User: The target is MraZ, a bacterial transcriptional regulator, and the binder is a 66-residue minibinder.

Target sequence: MLKGEYSHNIDAKGRLIIPAKFRDDLGEHFVITKGMENCLYVYPEAEWTAFEEKLNALPTTTDKKARAFAYFFQGSAADGDLDKQGRTLIPSVLRTFAHLDKEVVFIGMGKRAEIWDKARWDEKNAEVELNIEDIASDMEESGFSI

Starting binder: GAAEREERAEDIFYQLLIQYLEASDRAAMERVADGLRAFLARFPDSEYYDSAQTILEAQEELIRRQ

The predicted pose of the binder on its target:
Amino acid sequence: MLKGEYSHNIDAKGRLIIPAKFRDDLGEHFVITKGMENCLYVYPEAEWTAFEEKLNALPTTTDKKARAFAYFFQGSAADGDLDKQGRTLIPSVLRTFAHLDKEVVFIGMGKRAEIWDKARWDEKNAEVELNIEDIASDMEESGFSI
Amino acid sequence: GAAEREERAEDIFYQLLIQYLEASDRAAMERVADGLRAFLARFPDSEYYDSAQTILEAQEELIRRQ
């Protein structure tokens, strides 16, 4: 189970050290793809396989929403590998999508990890703290638990 | 307004779809189904309504197979 929040820097070649606490759960082979709100999602290989199987079972040939979703996640997916120093290369297309500059934040979300630009993550958290009552009410209305 | 309501429906729909794709146990599947039922009740005129119905039916079938 992927848990916690960690900060690291991305180097000039686009390589990023994966937090040691995540390496056992991610394994040496994982998938990096676009995430919602312009972050990156990182799935262990087994979790990605299961995710893909369910996505492929949806009627993507006849449902425009399901097809758009498939292009967003599957079409942008890249294989990730850990090198001996615990680094992975983030492809430039994905770095651009997520606006990664220098400092990034890893967020564990159970089945996946997320990679955020640190400045954008801090801005998001500041907004949440200012609007917590409205956000909590909206989530209850949608059936989500906080 | 109506544009803000539909933007909210879009955000909620995609969060539910991701949760559906990640759900691997009965409790998670039941939470996804409950979320989709709430979505259908709250957003009956959304352009995402038919897709949410499709995913709910798929989720209910997976729960039934337990």

What does the site look like?

Model: It is largely helical, with the target's hydrophobic Phe51, Leu55, Leu58, Phe69 and Phe73 accompanied by charged residues such as Lys54, Asp63, Lys65 and Arg112. The binder meets it mainly through helices 1 and 3. All structures and binding outcomes here come from computation, not measurement.

User: With the starting binder as the baseline, what does the mutation I18V do?

Model: I18V leaves predicted affinity about the same, so the baseline stays. In helix 1, valine rests against the target's Phe69 just as isoleucine does, which suggests the extra methyl group adds little.

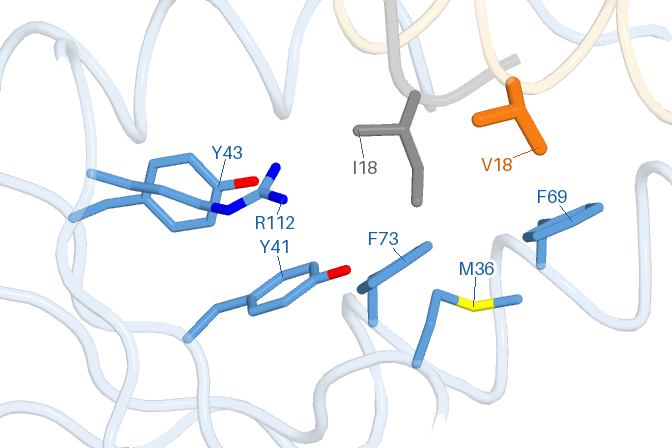
I18V near target Met36 and Phe69, with the old side chain gray, the new one orange and target residues blue. Each close-up shows one of several predicted models, with close polar atoms joined by dashes; only those that persist from model to model count as bonds in the text.

User: What about I18P, Y20W and L62R together?

Model: This variant is predicted to bind far worse. In the baseline, Ile18 touches target Phe69, while Tyr20 and Leu62 both touch target Lys54. The variant has no reliable placement. Proline may disrupt helix 1, but this round cannot separate the mutations.

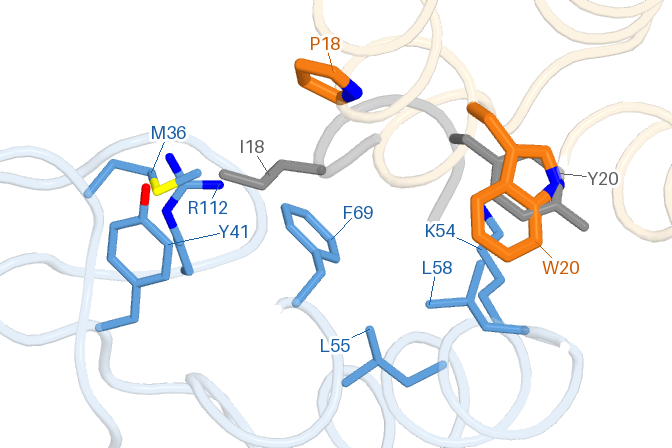
Y20W and I18P, with target Lys54, Leu58 and Phe69.

User: How does L21F fare?

Model: L21F is expected to reduce affinity. The binder's Leu21 nestles among target Phe51, Lys54, Leu55 and Phe69. A rigid ring may fit that space poorly, though the new complex is too uncertain to show it.

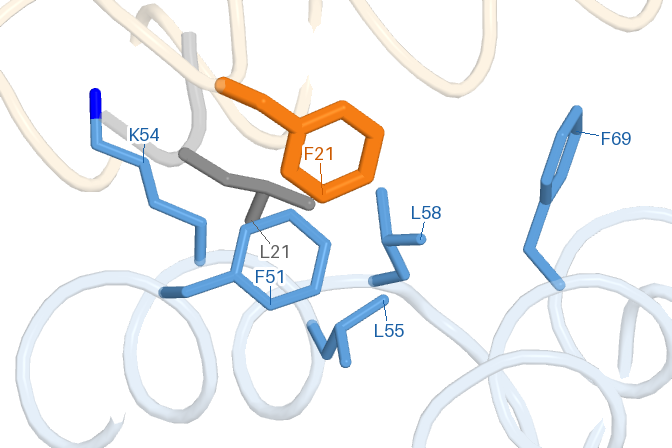
L21F among target Phe51, Leu55 and Phe69.

User: And A38L, in helix 2?

Model: Predicted affinity hardly moves with A38L, and it is not kept. Alanine has no lasting contact with the target, and leucine only grazes target Gly143, probably burying little extra surface.

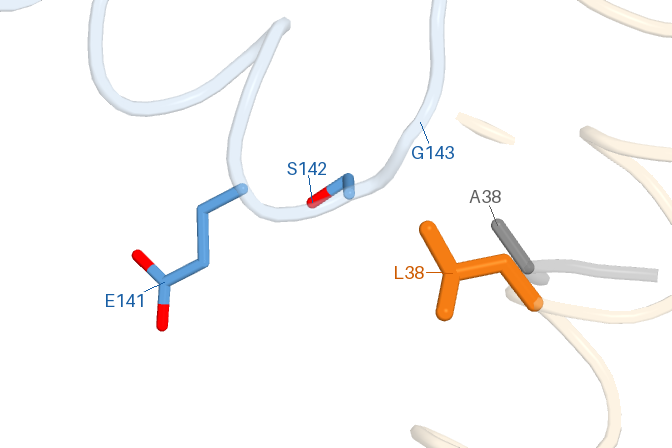
A38L beside target Ser142 and Gly143.

User: What happens with Q15M, L21K and G35N?

Model: Predicted affinity falls sharply, leaving no dependable model of the complex. The binder's Gln15 only brushes target Phe144, and its Gly35 makes no regular contact. The likeliest cause is therefore a charge in Leu21's hydrophobic niche, although L21K is not tested alone.

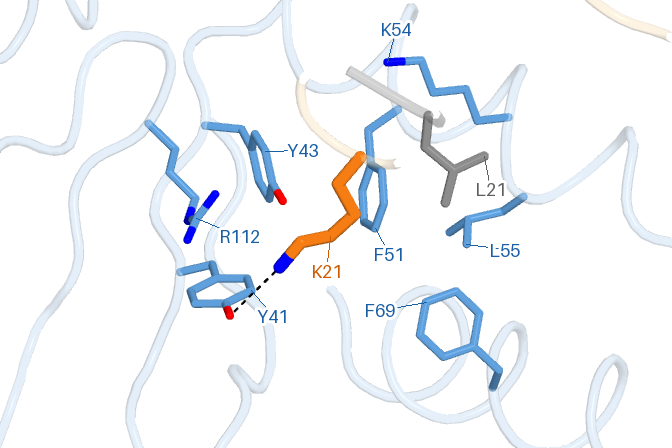
L21K with target Phe51, Lys54, Leu55 and Phe69.

User: What about L16Y, I18E and Y48W?

Model: Together they are predicted to impair binding. In the baseline, Leu16 has no stable partner, Ile18 meets target Phe69 and Tyr48 meets target Lys65. Glutamate may be poorly suited to lying against a phenyl ring, but the new contacts are uncertain and any of the mutations could contribute.

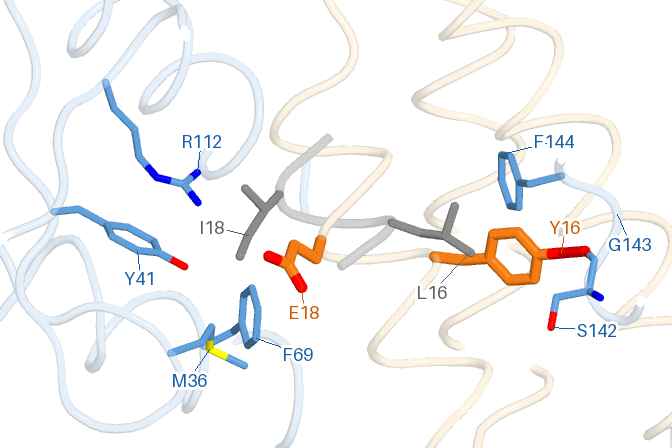
I18E and L16Y, with target Met36, Phe69 and Phe144.

User: What does E22M do?

Model: E22M is predicted to improve binding and joins the baseline. At the end of helix 1, Glu22 forms a salt bridge with target Arg112, whereas methionine lies against target Tyr41, Phe51 and Phe73. Burying a flexible, nonpolar chain among these rings plausibly outweighs the lost charge pair. Elsewhere, binder Phe13 and Leu17 gain contact with target Asp63 and Lys65 respectively, while Leu21 stops packing against target Lys54.

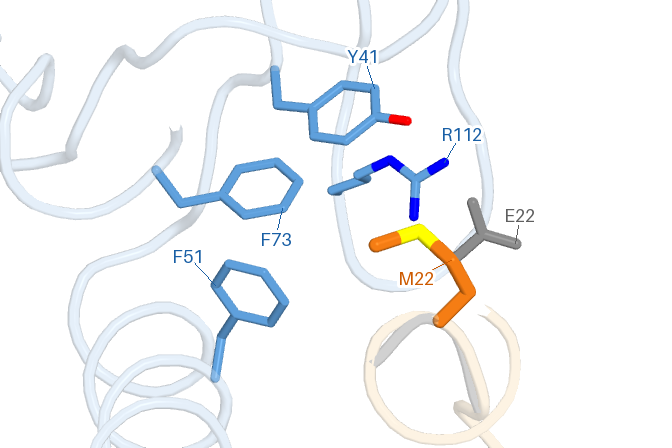
E22M with target Tyr41, Phe51, Phe73 and Arg112, the old binder laid onto the new pose.

User: From there, what about Y20D, L21Y and M22L?

Model: The combination is predicted to bind far worse, and the binder sits differently. Asp20 forms a salt bridge with target Lys54 but lacks tyrosine's contact with target Leu58. Tyr21 leaves target Leu55 and Phe69 for a spot by target Tyr41 and Tyr43, and Leu22 lacks methionine's hold on target Phe51 and Phe73. New hydrogen bonds apparently do not make up for the original fit.

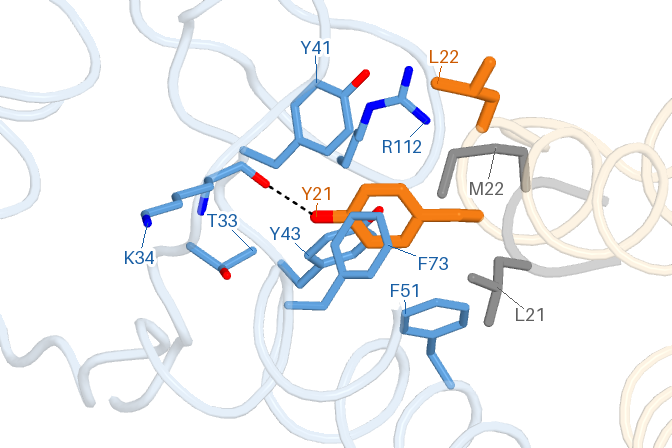
L21Y and M22L, with target Tyr41, Tyr43, Phe51 and Phe73.

User: And Y20L alone?

Model: Y20L is expected to reduce affinity greatly. The binder's Tyr20 lies against target Lys54 and Leu58 and hydrogen-bonds to the backbone of that lysine. Leucine has neither the ring nor the hydroxyl, which may explain the loss, though its own position cannot be modelled with confidence.

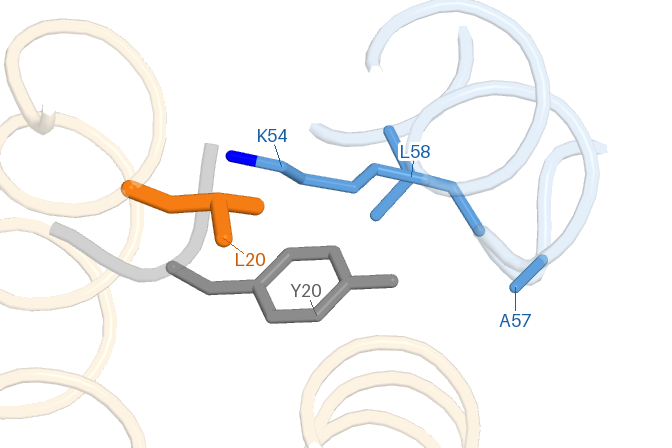
Y20L beside target Lys54, Ala57 and Leu58.

User: How do E10D, L21P and R65M fare?

Model: Predicted affinity falls steeply, and no trustworthy pose emerges. Binder Glu10 and Arg65 form salt bridges with target Lys65 and Glu53 respectively. The mutations shorten the first side chain and neutralize the second, while proline removes Leu21's hydrophobic bulk and may distort helix 1. Their shares of the loss are unknown.

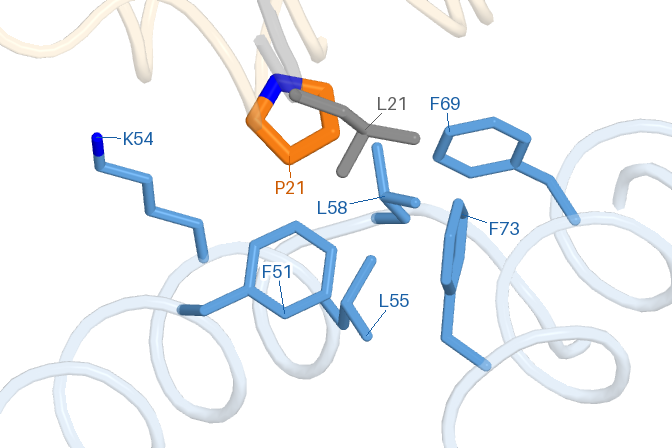
L21P among target Phe51, Leu55 and Phe69.

User: What about Y20T, M22Y and A23E?

Model: These are predicted to impair binding severely, with the new contacts unresolved. Threonine is probably too short to replace Tyr20, and tyrosine may crowd the aromatic cluster around Met22. The binder's loop residue Ala23 reaches target Lys54 through its backbone, so glutamate's effect there is unclear.

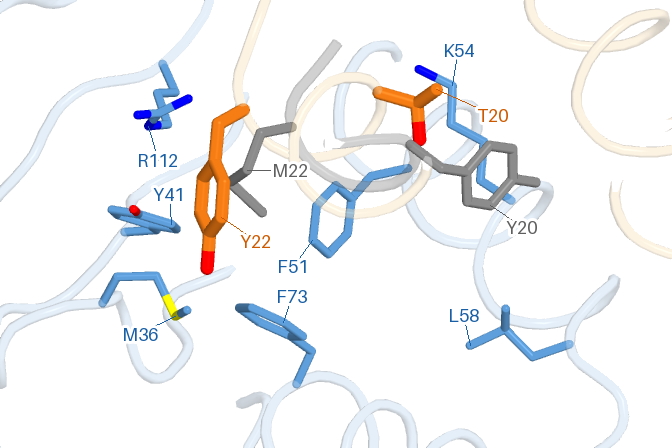
M22Y and Y20T, with target Tyr41, Phe51, Lys54 and Leu58.

User: What does E10A do?

Model: E10A is predicted to bind about as well as the baseline, which keeps Glu10. Alanine loses the salt bridge and scarcely reaches target Lys65, while binder Phe13 picks up contact with that lysine. The charge pair seems dispensable.

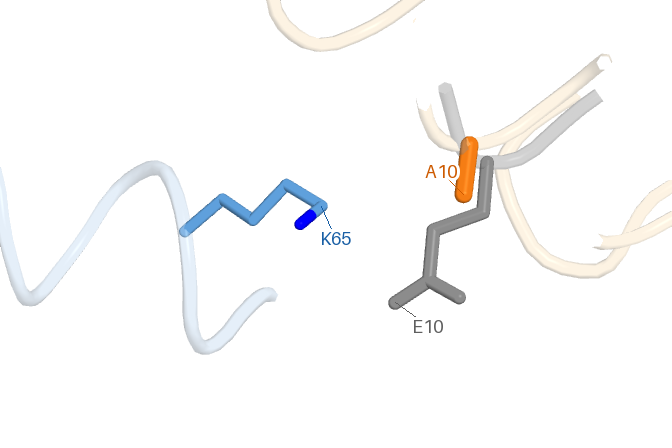
E10A beside target Lys65.

User: And Y14V?

Model: Predicted affinity rises substantially with Y14V, which is carried forward. In helix 1, Tyr14 touches target Lys65 and Phe69. Valine keeps only the lysine contact, and binder Leu21 again packs against target Lys54. A smaller side chain may let the helix settle more comfortably, but the contacts alone do not explain so large a gain.

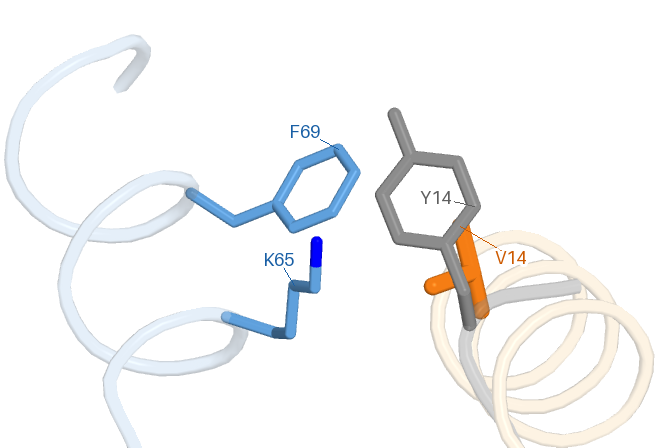
Y14V with target Lys65 and Phe69.

User: What happens with S51D, in helix 3?

Model: S51D is predicted to bind much worse. The binder's Ser51 hydrogen-bonds to target Asp63. Aspartate loses that bond and touches target Pro59 instead, and binder Leu17 loses contact with target Lys65. Repulsion between the two carboxylates is a reasonable explanation.

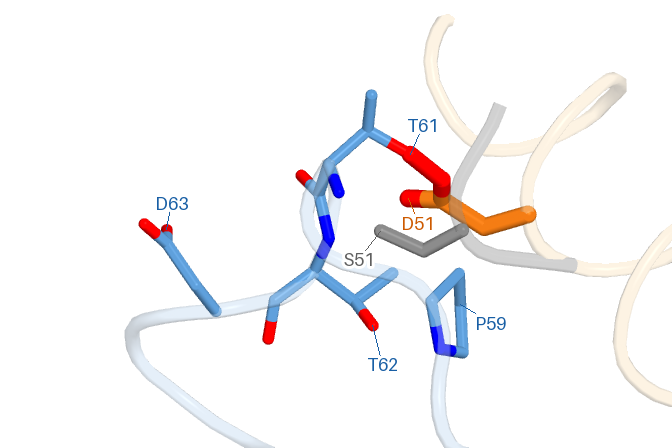
S51D near target Pro59 and Asp63.

User: How about Y20L, M22F and R31K?

Model: This set is expected to reduce affinity sharply. Phe22 contacts target Tyr41, Phe51, Phe73 and Arg112, and Lys31 in helix 2 gains a hydrogen bond to the backbone of target Gly143. Leu20, however, holds target Lys54 only through its own backbone and misses target Leu58. Since Y20L alone is strongly disfavored on an earlier baseline, it may account for the loss, leaving M22F's effect open.

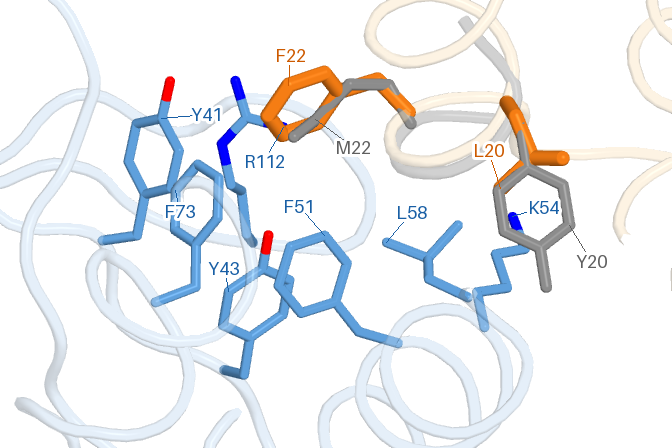
M22F and Y20L, with target Phe51, Lys54, Leu58 and Phe73.

User: What does Y20E do?

Model: With Y20E, predicted affinity falls a long way, and the binder cannot be placed reliably. Glutamate could in principle pair with target Lys54, but like leucine it lacks tyrosine's ring for packing and its hydroxyl for bonding to the target backbone.

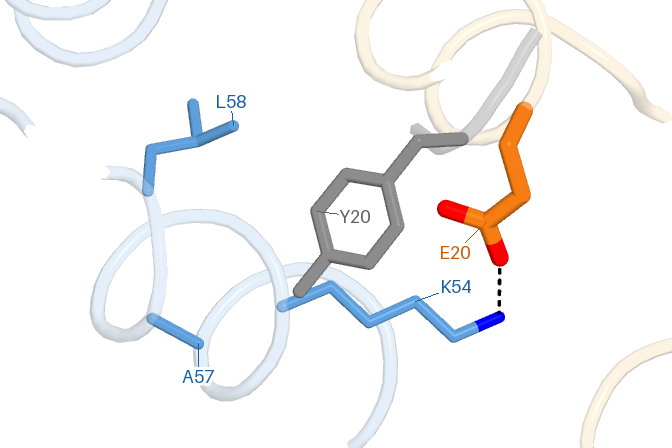
Y20E beside target Lys54 and Leu58.

User: And Q19E?

Model: Q19E makes no real difference to predicted binding, so the baseline stands. Neither side chain at this helix 1 position consistently touches the target in this background, so the new charge has no evident partner.

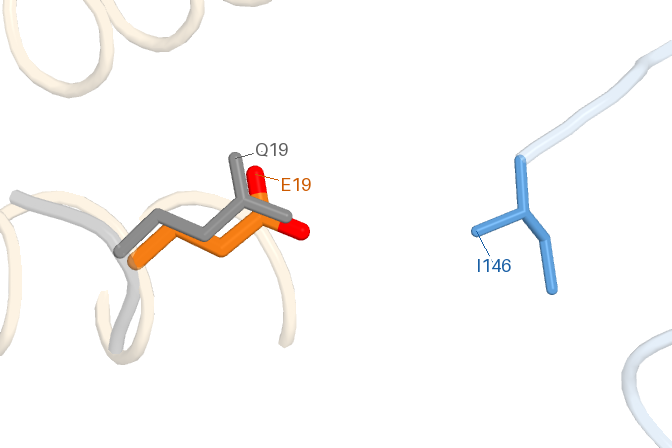
Q19E with target Ile146.

User: What about F13Y, R42W and E57A?

Model: Together they are expected to enhance affinity, and all enter the baseline. Tyr13 keeps phenylalanine's contact with target Asp63 and adds a hydrogen bond to it. Binder Tyr48 regains contact with target Lys65, while Ser51 stops packing against target Asp63 but keeps its hydrogen bond. Binder positions 42 and 57 have no steady target partner before or after, so F13Y is the plausible contributor, though no variant isolates it.

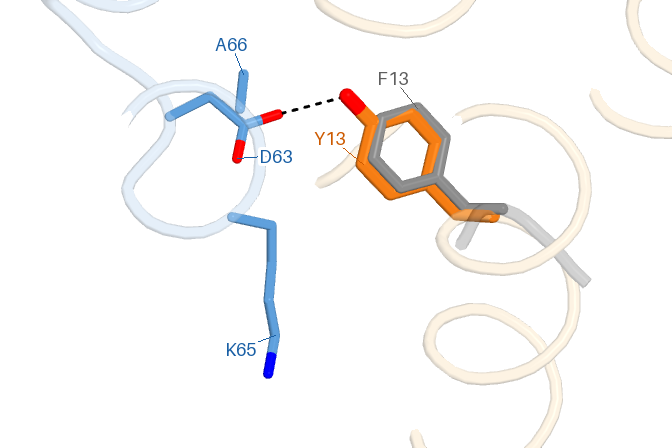
F13Y near target Asp63, Lys65 and Ala66.

User: Which design ranks highest overall?

Model: The one carrying F13Y, Y14V, E22M, R42W and E57A. It is predicted to bind far better than the start, with a confidently modelled interface.

Its sequence: GAAEREERAEDIYVQLLIQYLMASDRAAMERVADGLRAFLAWFPDSEYYDSAQTILAAQEELIRRQ

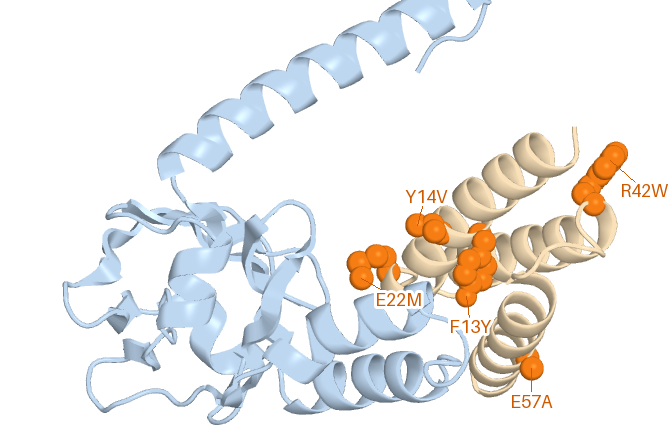
The whole final complex, with the target pale blue, the binder pale orange and side chains that differ from the start as orange spheres.

User: So what does this target want from a binder?

Model: The predictions favor a hydrophobic face on helix 1, with Leu17 and Ile18 against target Phe69, Leu21 among target Phe51, Leu55 and Phe69, and a flexible Met22 reaching target Tyr41, Phe51 and Phe73. Valine is tolerated at binder position 18 and much preferred to tyrosine at 14.

Around that face, they favor hydroxyl groups: Tyr20 bonding to the backbone of target Lys54 while covering target Leu58, and Ser51 and probably Tyr13 bonding to target Asp63. Binder positions 10, 19 and 38 seem indifferent to the single mutations tried.

They argue against replacing Tyr20, putting a ring in place of Leu21 or setting an acid at position 51. On the less direct evidence of combined mutations, they also disfavor proline or charge at positions 18 and 21.